Designing a nanobody against a MoaD/ThiS family protein

How can one binder cover oily side chains while satisfying the polar groups next to them? That is the problem posed by this MoaD/ThiS family protein from an Aerophobetes bacterium, where largely hydrophobic strands lie beside loops bearing amides and a glutamate. All structures and outcomes here are model predictions, untested by experiment.

Target sequence: MPEVLVKFYAGLKEKIGKSEVAVKANNPKEAIDALKYKLGDNFSRWVLGKDGLIKDHYVFLVNEQIVNKENLNTKKLKEGDILHIFPPIAGG

Starting nanobody: QVQLQESGGGLVQAGGSLRLSCAASGGTSNIITMGWFRQAPGKEREFVAASNRLLGTTYYADSVRGRFTISRDNAKNTVYLEMNSLKPEDTAVYYCAASRLFSIEYFKASRASFWGQGTQVTVSS

Predicted complex (target, then binder):
């Protein structure tokens, strides 16, 4: 399984307590699941909805590209990929 | 197909002000960066200013810093360029550009996904 780096942005860094975390995953859905197990309820509370998916209006990227919910299981990750998680921007 | 529509160009005296607008339409949900480039006659197209909605940052070419202000209305997918203290050397065709690619660097022309047709700005001395 490739190792990828997950970066948290804006106020999410403070809520998670880290600006970045490394996980092993083959696709974005597995990366999200790995973060849940590694970071526990602190990650789940701020990032995940009750369905276990990323909350609406958060932006999730692999490297330079946005990944939508329908592509979480199908996007293939590579060693050294960077995943970016942005919370919603207020007022915008 | 994303389309960019510029407006607000024209003729202005040196020291004057203009406000350019660029509205994006057609499949705009993943546009991350919007900005402006300009091209004077006989010169290469150069970066002017950009706004990255994910980082919440703005970028300016050194030649316009302090005189131009970029702002963005994400709900309307529209970017504005307020140009103050205009100089004859600001005379150019101004092009709106947009990108779906995320980057922490300034907005390079090679990374633009979409371009407008351009609007002429002429600054008389």

Residues are numbered sequentially along each chain, without an antibody numbering scheme. Every mutation is in the binder, mostly in its binding loops, CDR1, CDR2 and CDR3. Each design is made from and compared with the reference, the best design so far, which is initially the starting nanobody.

Would Leu54→Phe + Arg100→Asn + Leu101→Tyr hurt predicted binding? Leu54 in CDR2 packs against target Val59, Leu61 and Phe86. In CDR3, Arg100 grazes target Glu64, and Leu101 grazes Glu64 and Gln65.

Prediction: Yes, severely. No reliable binding pose emerges. A phenyl ring may be too bulky for the space Leu54 fills, but any of the three mutations could be responsible.

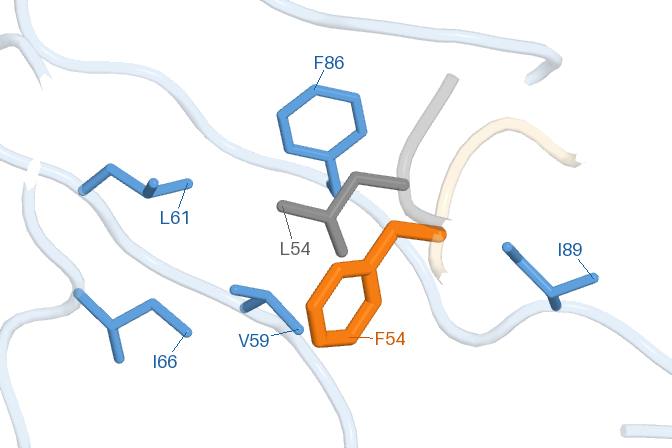
Leu54→Phe overlaid on the reference pose near target Val59, Leu61 and Phe86, with the old side chain gray, the new one orange and target residues blue. Throughout, dashed lines are the polar contacts of just the one model drawn; the discussion ignores those that don't recur across predictions.

Is the Arg111→Tyr variant predicted to bind better or worse than the reference? Arg111 in CDR3 forms a salt bridge with target Glu64.

Prediction: Far worse, with no dependable placement on the target. Tyrosine has no positive charge to offer the carboxylate, which suggests that the starting nanobody relies on this pairing.

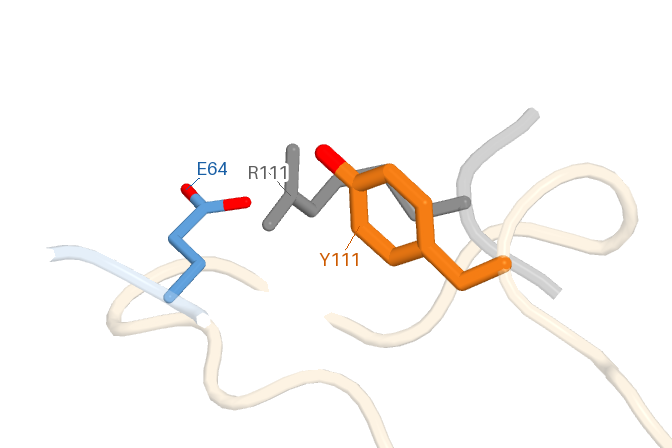
Arg111→Tyr beside target Glu64.

Does Ile32→Ser + Leu54→Thr + Leu55→Tyr improve the fit? Ile32 in CDR1 rests on target Ile66. In CDR2, Leu54 covers target Val59, Leu61 and Phe86, while Leu55 meets Tyr9 and Phe86.

Prediction: No, modelled binding worsens greatly, and the pose becomes uncertain. Three hydrophobic contact residues all acquire hydroxyl groups, and two also shrink, probably leaving the target's oily surface poorly covered.

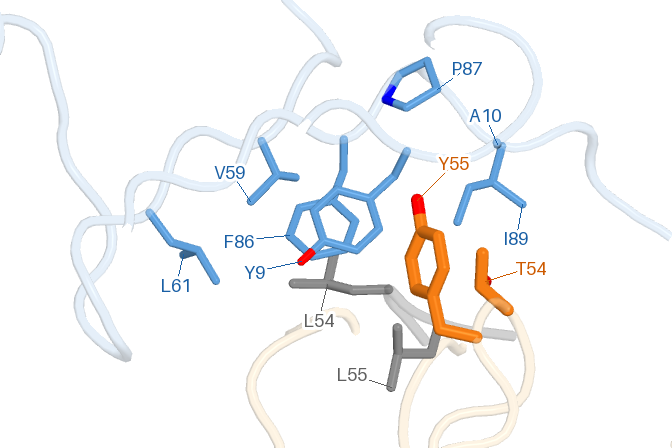
Leu55→Tyr and Leu54→Thr near target Tyr9, Val59, Leu61 and Phe86.

Is Leu101→Arg favourable or unfavourable for predicted binding? Leu101 only brushes target Glu64 and Gln65.

Prediction: Favourable, and this design becomes the reference. Arg101 lies against target Glu64 and forms a salt bridge with it. A long, positively charged side chain appears to suit this acidic spot better than leucine, which cannot pair with a carboxylate.

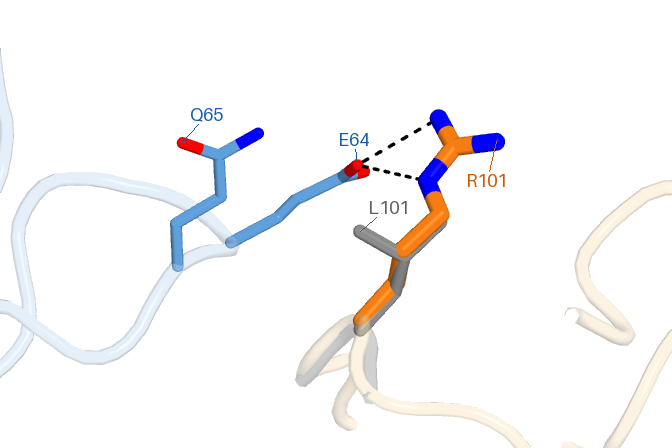
Leu101→Arg beside target Glu64 and Gln65.

Could you say whether the binder is expected to attach better after Leu54→Phe + Phe102→Glu + Arg111→Lys? Leu54 sits on the target's hydrophobic strands, and Arg111 pairs with target Glu64. Phe102 in CDR3 packs against target Leu61, Glu64, His84 and Phe86, and hydrogen-bonds to Glu64 backbone to backbone.

Prediction: No, it attaches far less well, and no convincing complex forms. Glu102 would put a negative charge among nonpolar groups and beside another acid. That is a plausible cause, although the other mutations may contribute.

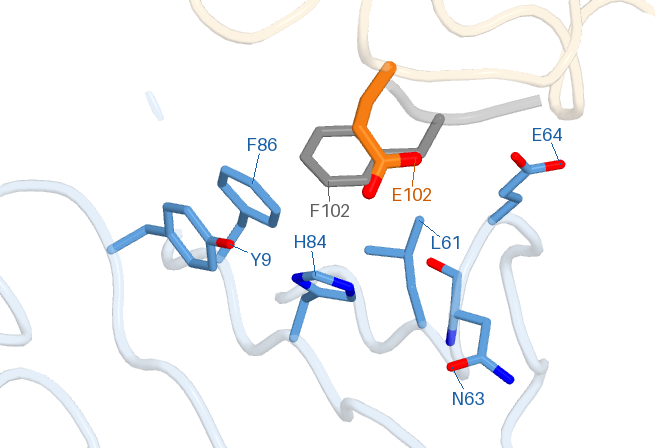
Phe102→Glu overlaid on the reference pose near target Leu61, Glu64, His84 and Phe86.

How does Leu55→Met + Arg100→Thr + Ser113→Asp fare against the reference? Leu55 contacts target Tyr9 and Phe86, Arg100 lightly touches Glu64, and Ser113 in CDR3 has no lasting target contact.

Prediction: It fares better, and all three mutations carry forward. Met55 meets the same two rings, Thr100 still only skims Glu64, and Asp113 makes no steady contact. Flexible methionine may settle well against aromatic rings, but the contacts do not explain the gain or single out a mutation.

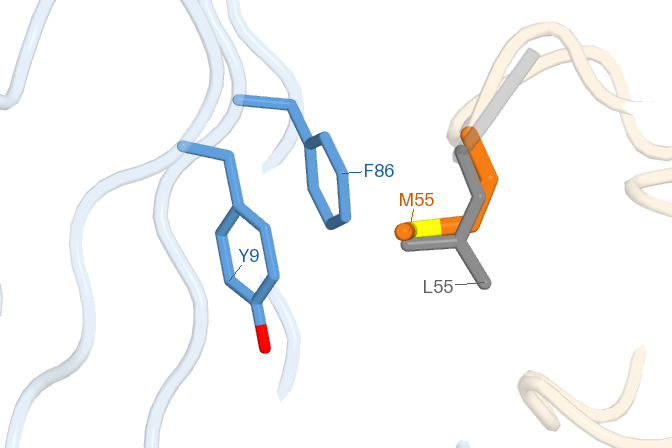
Leu55→Met against target Tyr9 and Phe86.

Would Arg101→Lys weaken the binder's modelled hold? In the present reference, Arg101 makes only light contact with target Glu64.

Prediction: Yes, it hurts. Lys101 packs against Glu64, as does binder Tyr106, and the backbones of binder Phe102 and Ser103 gain hydrogen bonds to it. However, Arg111 loses its salt bridge. Positive charge alone seems insufficient at position 101, where arginine's broad, flat end may matter, though these mixed changes leave the cause unclear.

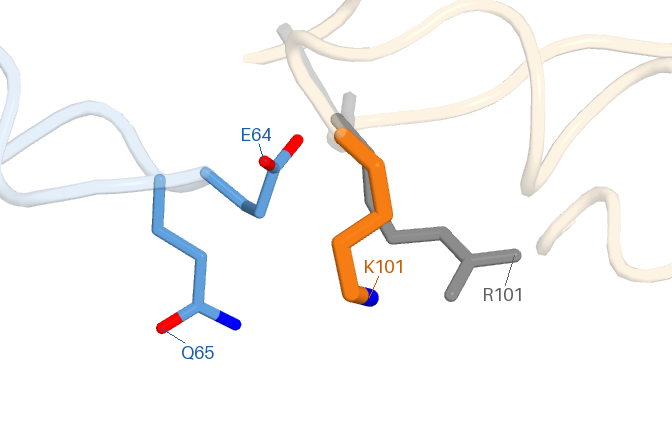
Arg101→Lys beside target Glu64 and Gln65.

Is Thr33→Ile + Phe102→Leu predicted to bind better or worse than the reference? Thr33 in CDR1 has no steady target contact. Phe102 touches target Leu61, Glu64, His84 and Phe86, with a backbone hydrogen bond to Glu64.

Prediction: Better, so this design becomes the reference. Leu102 keeps those contacts and adds another hydrogen bond from its backbone to Glu64. Binder Ser103 now bonds to Glu64 through both backbone and side chain, and Tyr106 packs against it. The Arg111 salt bridge disappears, as does the packing of binder Asn30 on target Ile66.

The smaller leucine may let CDR3 settle around the glutamate, but Ile33, still without steady contact, could help by shaping the binder. Similar hydrogen bonds appear with Arg101→Lys, so they are unlikely to be the whole explanation.

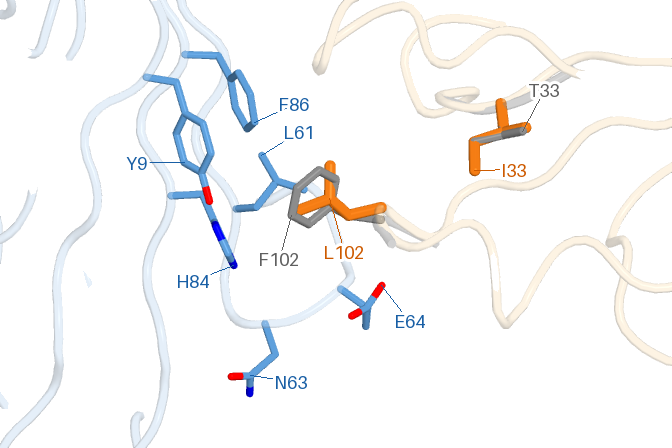
Phe102→Leu and Thr33→Ile, with target Leu61, Glu64, His84 and Phe86.

Does Thr100→His make the interface more complementary? Thr100 lies at the margin, just reaching target Glu64 and Gln65.

Prediction: No, computed binding worsens sharply. His100 makes the same faint contacts, so they do not account for the drop. The ring may disturb the shape of CDR3.

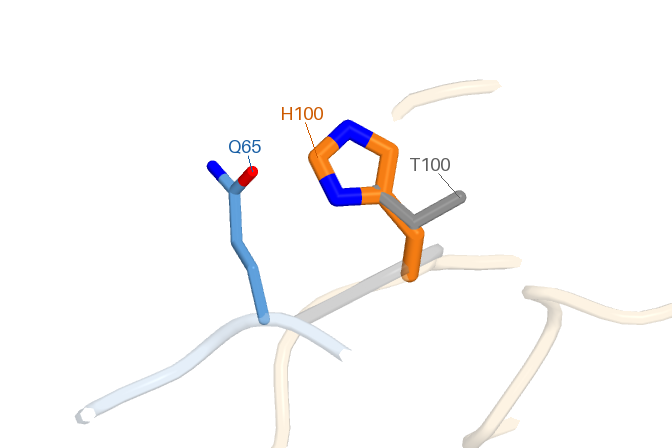
Thr100→His near target Gln65.

Is Arg53→Leu + Arg101→Leu + Ser103→Lys favourable or unfavourable? Arg53 in CDR2 skims target Val59, Ile66 and Ile89. Arg101 packs against target Glu64, and Ser103 hydrogen-bonds to it.

Prediction: Strongly unfavourable, with no trustworthy pose. The design undoes the helpful arginine at 101 and removes the hydroxyl at 103, probably disrupting the grip on Glu64. The share due to Leu53 is unknown.

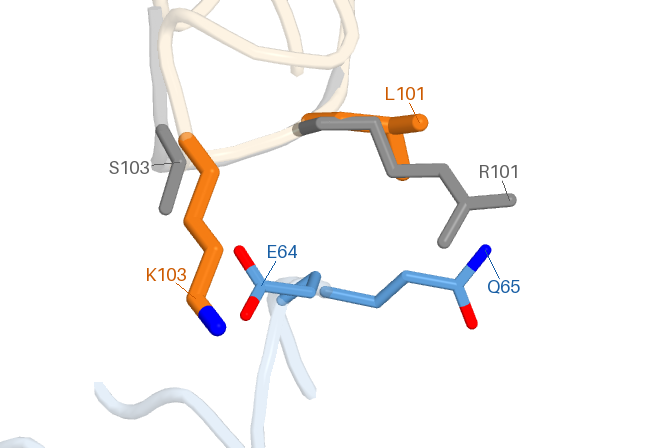
Ser103→Lys and Arg101→Leu near target Glu64 and Gln65.

After Arg53→His + Leu54→Gln, is the binder expected to attach better than before? Arg53 is at the fringe of the target's hydrophobic patch, while Leu54 lies directly on Val59, Leu61 and Phe86.

Prediction: No, much less well, and its position cannot be established. Glutamine's amide would find few hydrogen-bond partners among those side chains, a likely cost that cannot be separated from the effect of His53.

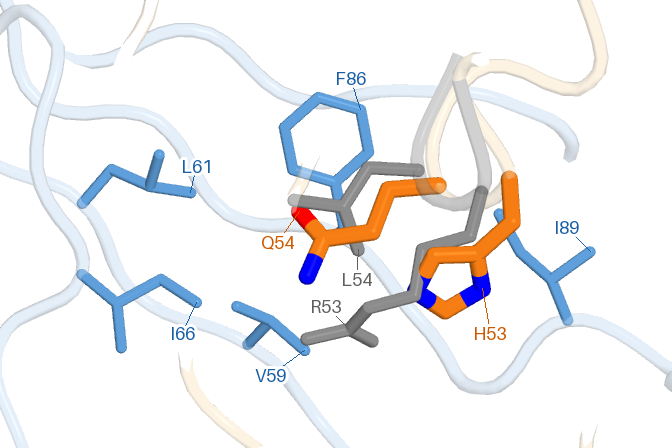
Leu54→Gln and Arg53→His overlaid on the reference pose near target Val59, Leu61, Ile66, Phe86 and Ile89.

Could you describe how Leu54→Ile + Ser103→Glu + Tyr106→Phe compares with the reference? Leu54 spans target Val59, Leu61 and Phe86. In CDR3, Ser103 hydrogen-bonds to target Glu64 and Tyr106 leans on it.

Prediction: It fares far worse. The pose shifts, and Ile54 keeps Val59 and Phe86 but misses Leu61. Neither Glu103 nor Phe106 holds a steady contact, and binder Leu102 loses one hydrogen bond to Glu64. Repulsion between the two glutamates may add to poorer packing in CDR2.

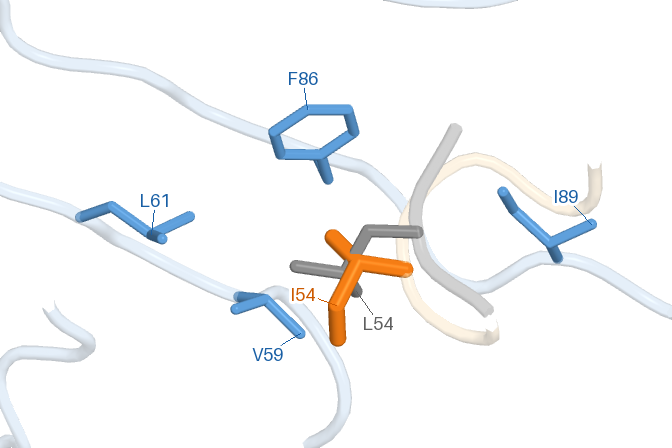
Leu54→Ile against target Val59, Leu61, Phe86 and Ile89.

Would Leu102→Tyr harm predicted binding? Leu102 nestles against target Leu61, Glu64, His84 and Phe86, and its backbone makes two hydrogen bonds to Glu64.

Prediction: Yes, considerably. Tyr102 touches the same four residues but keeps only the backbone-to-backbone bond. Phenylalanine also lacks the second bond in the previous reference, so a ring may hinder the loop's best fit, and tyrosine adds a hydroxyl to accommodate.

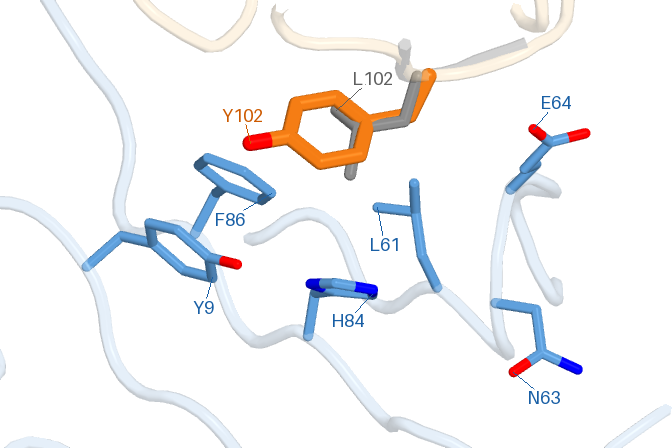
Leu102→Tyr among target Leu61, Glu64, His84 and Phe86.

Is Leu54→Ala + Arg101→Val predicted to bind better or worse than the reference? Leu54 covers target Val59, Leu61 and Phe86, and Arg101 lies along Glu64.

Prediction: Much worse, with no settled binding position. Alanine is probably too short to cover the patch, while valine lacks arginine's reach and charge. Both parts of the interface may suffer at once.

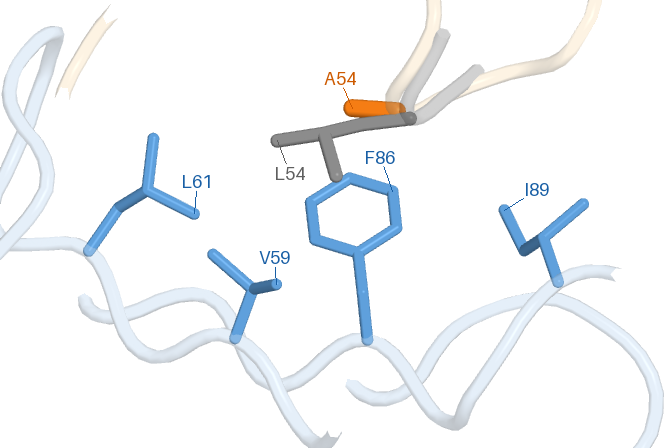
Leu54→Ala overlaid on the reference pose near target Val59, Leu61, Phe86 and Ile89.

Does Leu102→Gln improve the match to the target? Leu102 occupies the space bordered by target Leu61, Glu64, His84 and Phe86.

Prediction: No, modelled binding deteriorates steeply, and no credible pose remains. Glutamine is similar in size to leucine but polar, so this single mutation suggests that the position needs a hydrophobic side chain.

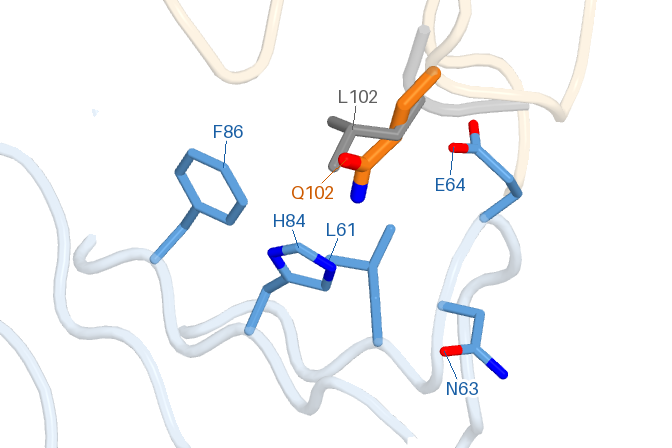
Leu102→Gln overlaid on the reference pose near target Leu61, Glu64, His84 and Phe86.

Is Arg53→Tyr + Leu54→Val + Tyr106→Gly favourable or unfavourable? Arg53 brushes target Val59, Ile66 and Ile89, Leu54 packs against Val59, Leu61 and Phe86, and Tyr106 flanks Glu64.

Prediction: Highly unfavourable. Tyr53 grazes only Ile89, Val54 loses Leu61, and Gly106 has no steady contact. Binder Arg111 regains its salt bridge to Glu64, but Ser103 loses both hydrogen bonds and Leu102 loses one. The restored charge pair apparently cannot make up for these losses.

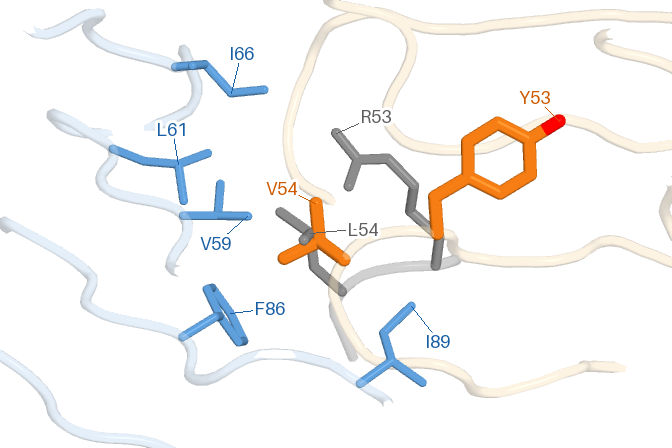
Leu54→Val and Arg53→Tyr near target Val59, Leu61, Ile66, Phe86 and Ile89.

Could you say whether Asn30→Ile + Ser103→Lys is expected to make the binder attach better? Asn30 in CDR1 lightly touches target Ile66 and Asn68. Ser103 bonds to target Glu64 through its backbone and hydroxyl.

Prediction: No, it attaches far less well. Ile30 merely grazes Ile66, while Lys103 keeps the backbone bond, packs against Glu64 and forms a salt bridge with it. These contacts do not explain the decline. Lysine may crowd a place suited to serine, or Ile30 may unsettle CDR1.

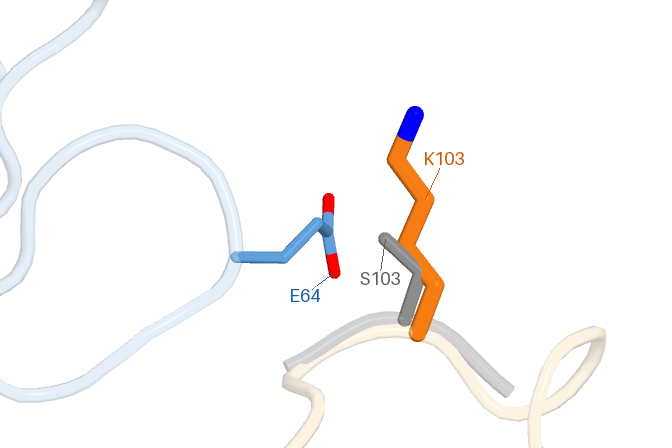
Ser103→Lys beside target Glu64.

How does Asn30→Gly + Ile32→Thr + Leu102→Pro fare against the reference? Asn30 skims target Ile66 and Asn68, and Ile32 packs against Ile66. Leu102 contacts target Leu61, Glu64, His84 and Phe86, bonding to Glu64 through its backbone.

Prediction: It fares much worse, without a well-defined complex. Proline has no backbone NH to donate and restricts the loop's shape, while threonine offers Ile66 less hydrophobic surface. Either could matter, as could glycine's flexibility.

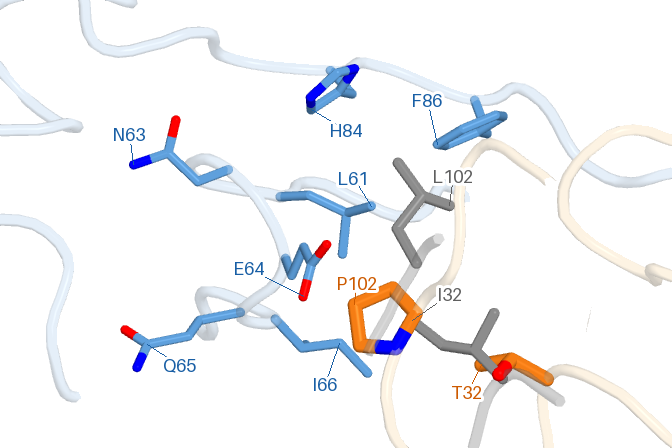
Leu102→Pro and Ile32→Thr near target Leu61, Glu64, Ile66, His84 and Phe86.

The best design overall carries Thr33→Ile + Leu55→Met + Arg100→Thr + Leu101→Arg + Phe102→Leu + Ser113→Asp. It is predicted to bind far better than the starting nanobody, and its interface is modelled with confidence.

Final sequence: QVQLQESGGGLVQAGGSLRLSCAASGGTSNIIIMGWFRQAPGKEREFVAASNRLMGTTYYADSVRGRFTISRDNAKNTVYLEMNSLKPEDTAVYYCAASTRLSIEYFKASRADFWGQGTQVTVSS

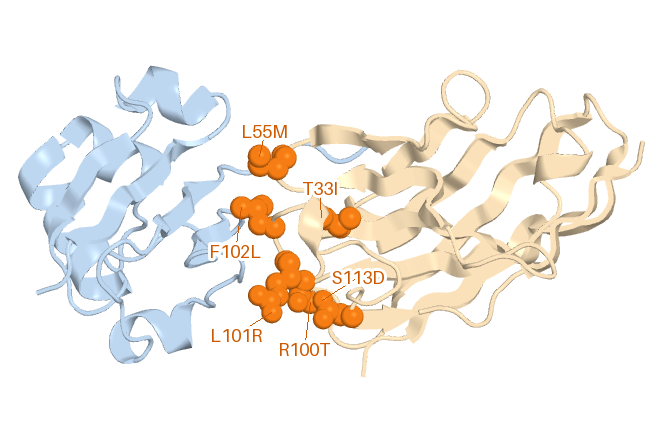
The final complex, with the target pale blue, the binder pale orange and side chains that differ from the start shown as orange spheres.

What does this target want from a binder? The predictions favour hydrophobic cover for its strands and the adjoining Ile66. Binder Leu102 fits against target Leu61, His84 and Phe86, Leu54 spans Val59, Leu61 and Phe86, Met55 meets Tyr9 and Phe86, and Ile32 rests on Ile66. Every design replacing Leu54 is predicted to fare poorly, although each also carries other mutations.

Around target Glu64, the predictions favour arginine at binder position 101, a free backbone NH at 102, a small hydrogen-bonding serine at 103 and tyrosine packing from 106. The Arg111 salt bridge seems important at the start, but the best design does without it.

The predictions argue against glutamine or tyrosine at 102, lysine at 101 and histidine at 100. With less certainty, they also discourage acids near target Glu64 and smaller or polar residues at binder positions 32 and 54. They favour side chains that preserve both the hydrophobic packing and the fit of CDR3 around the glutamate, since an added salt bridge alone is no assurance of improvement.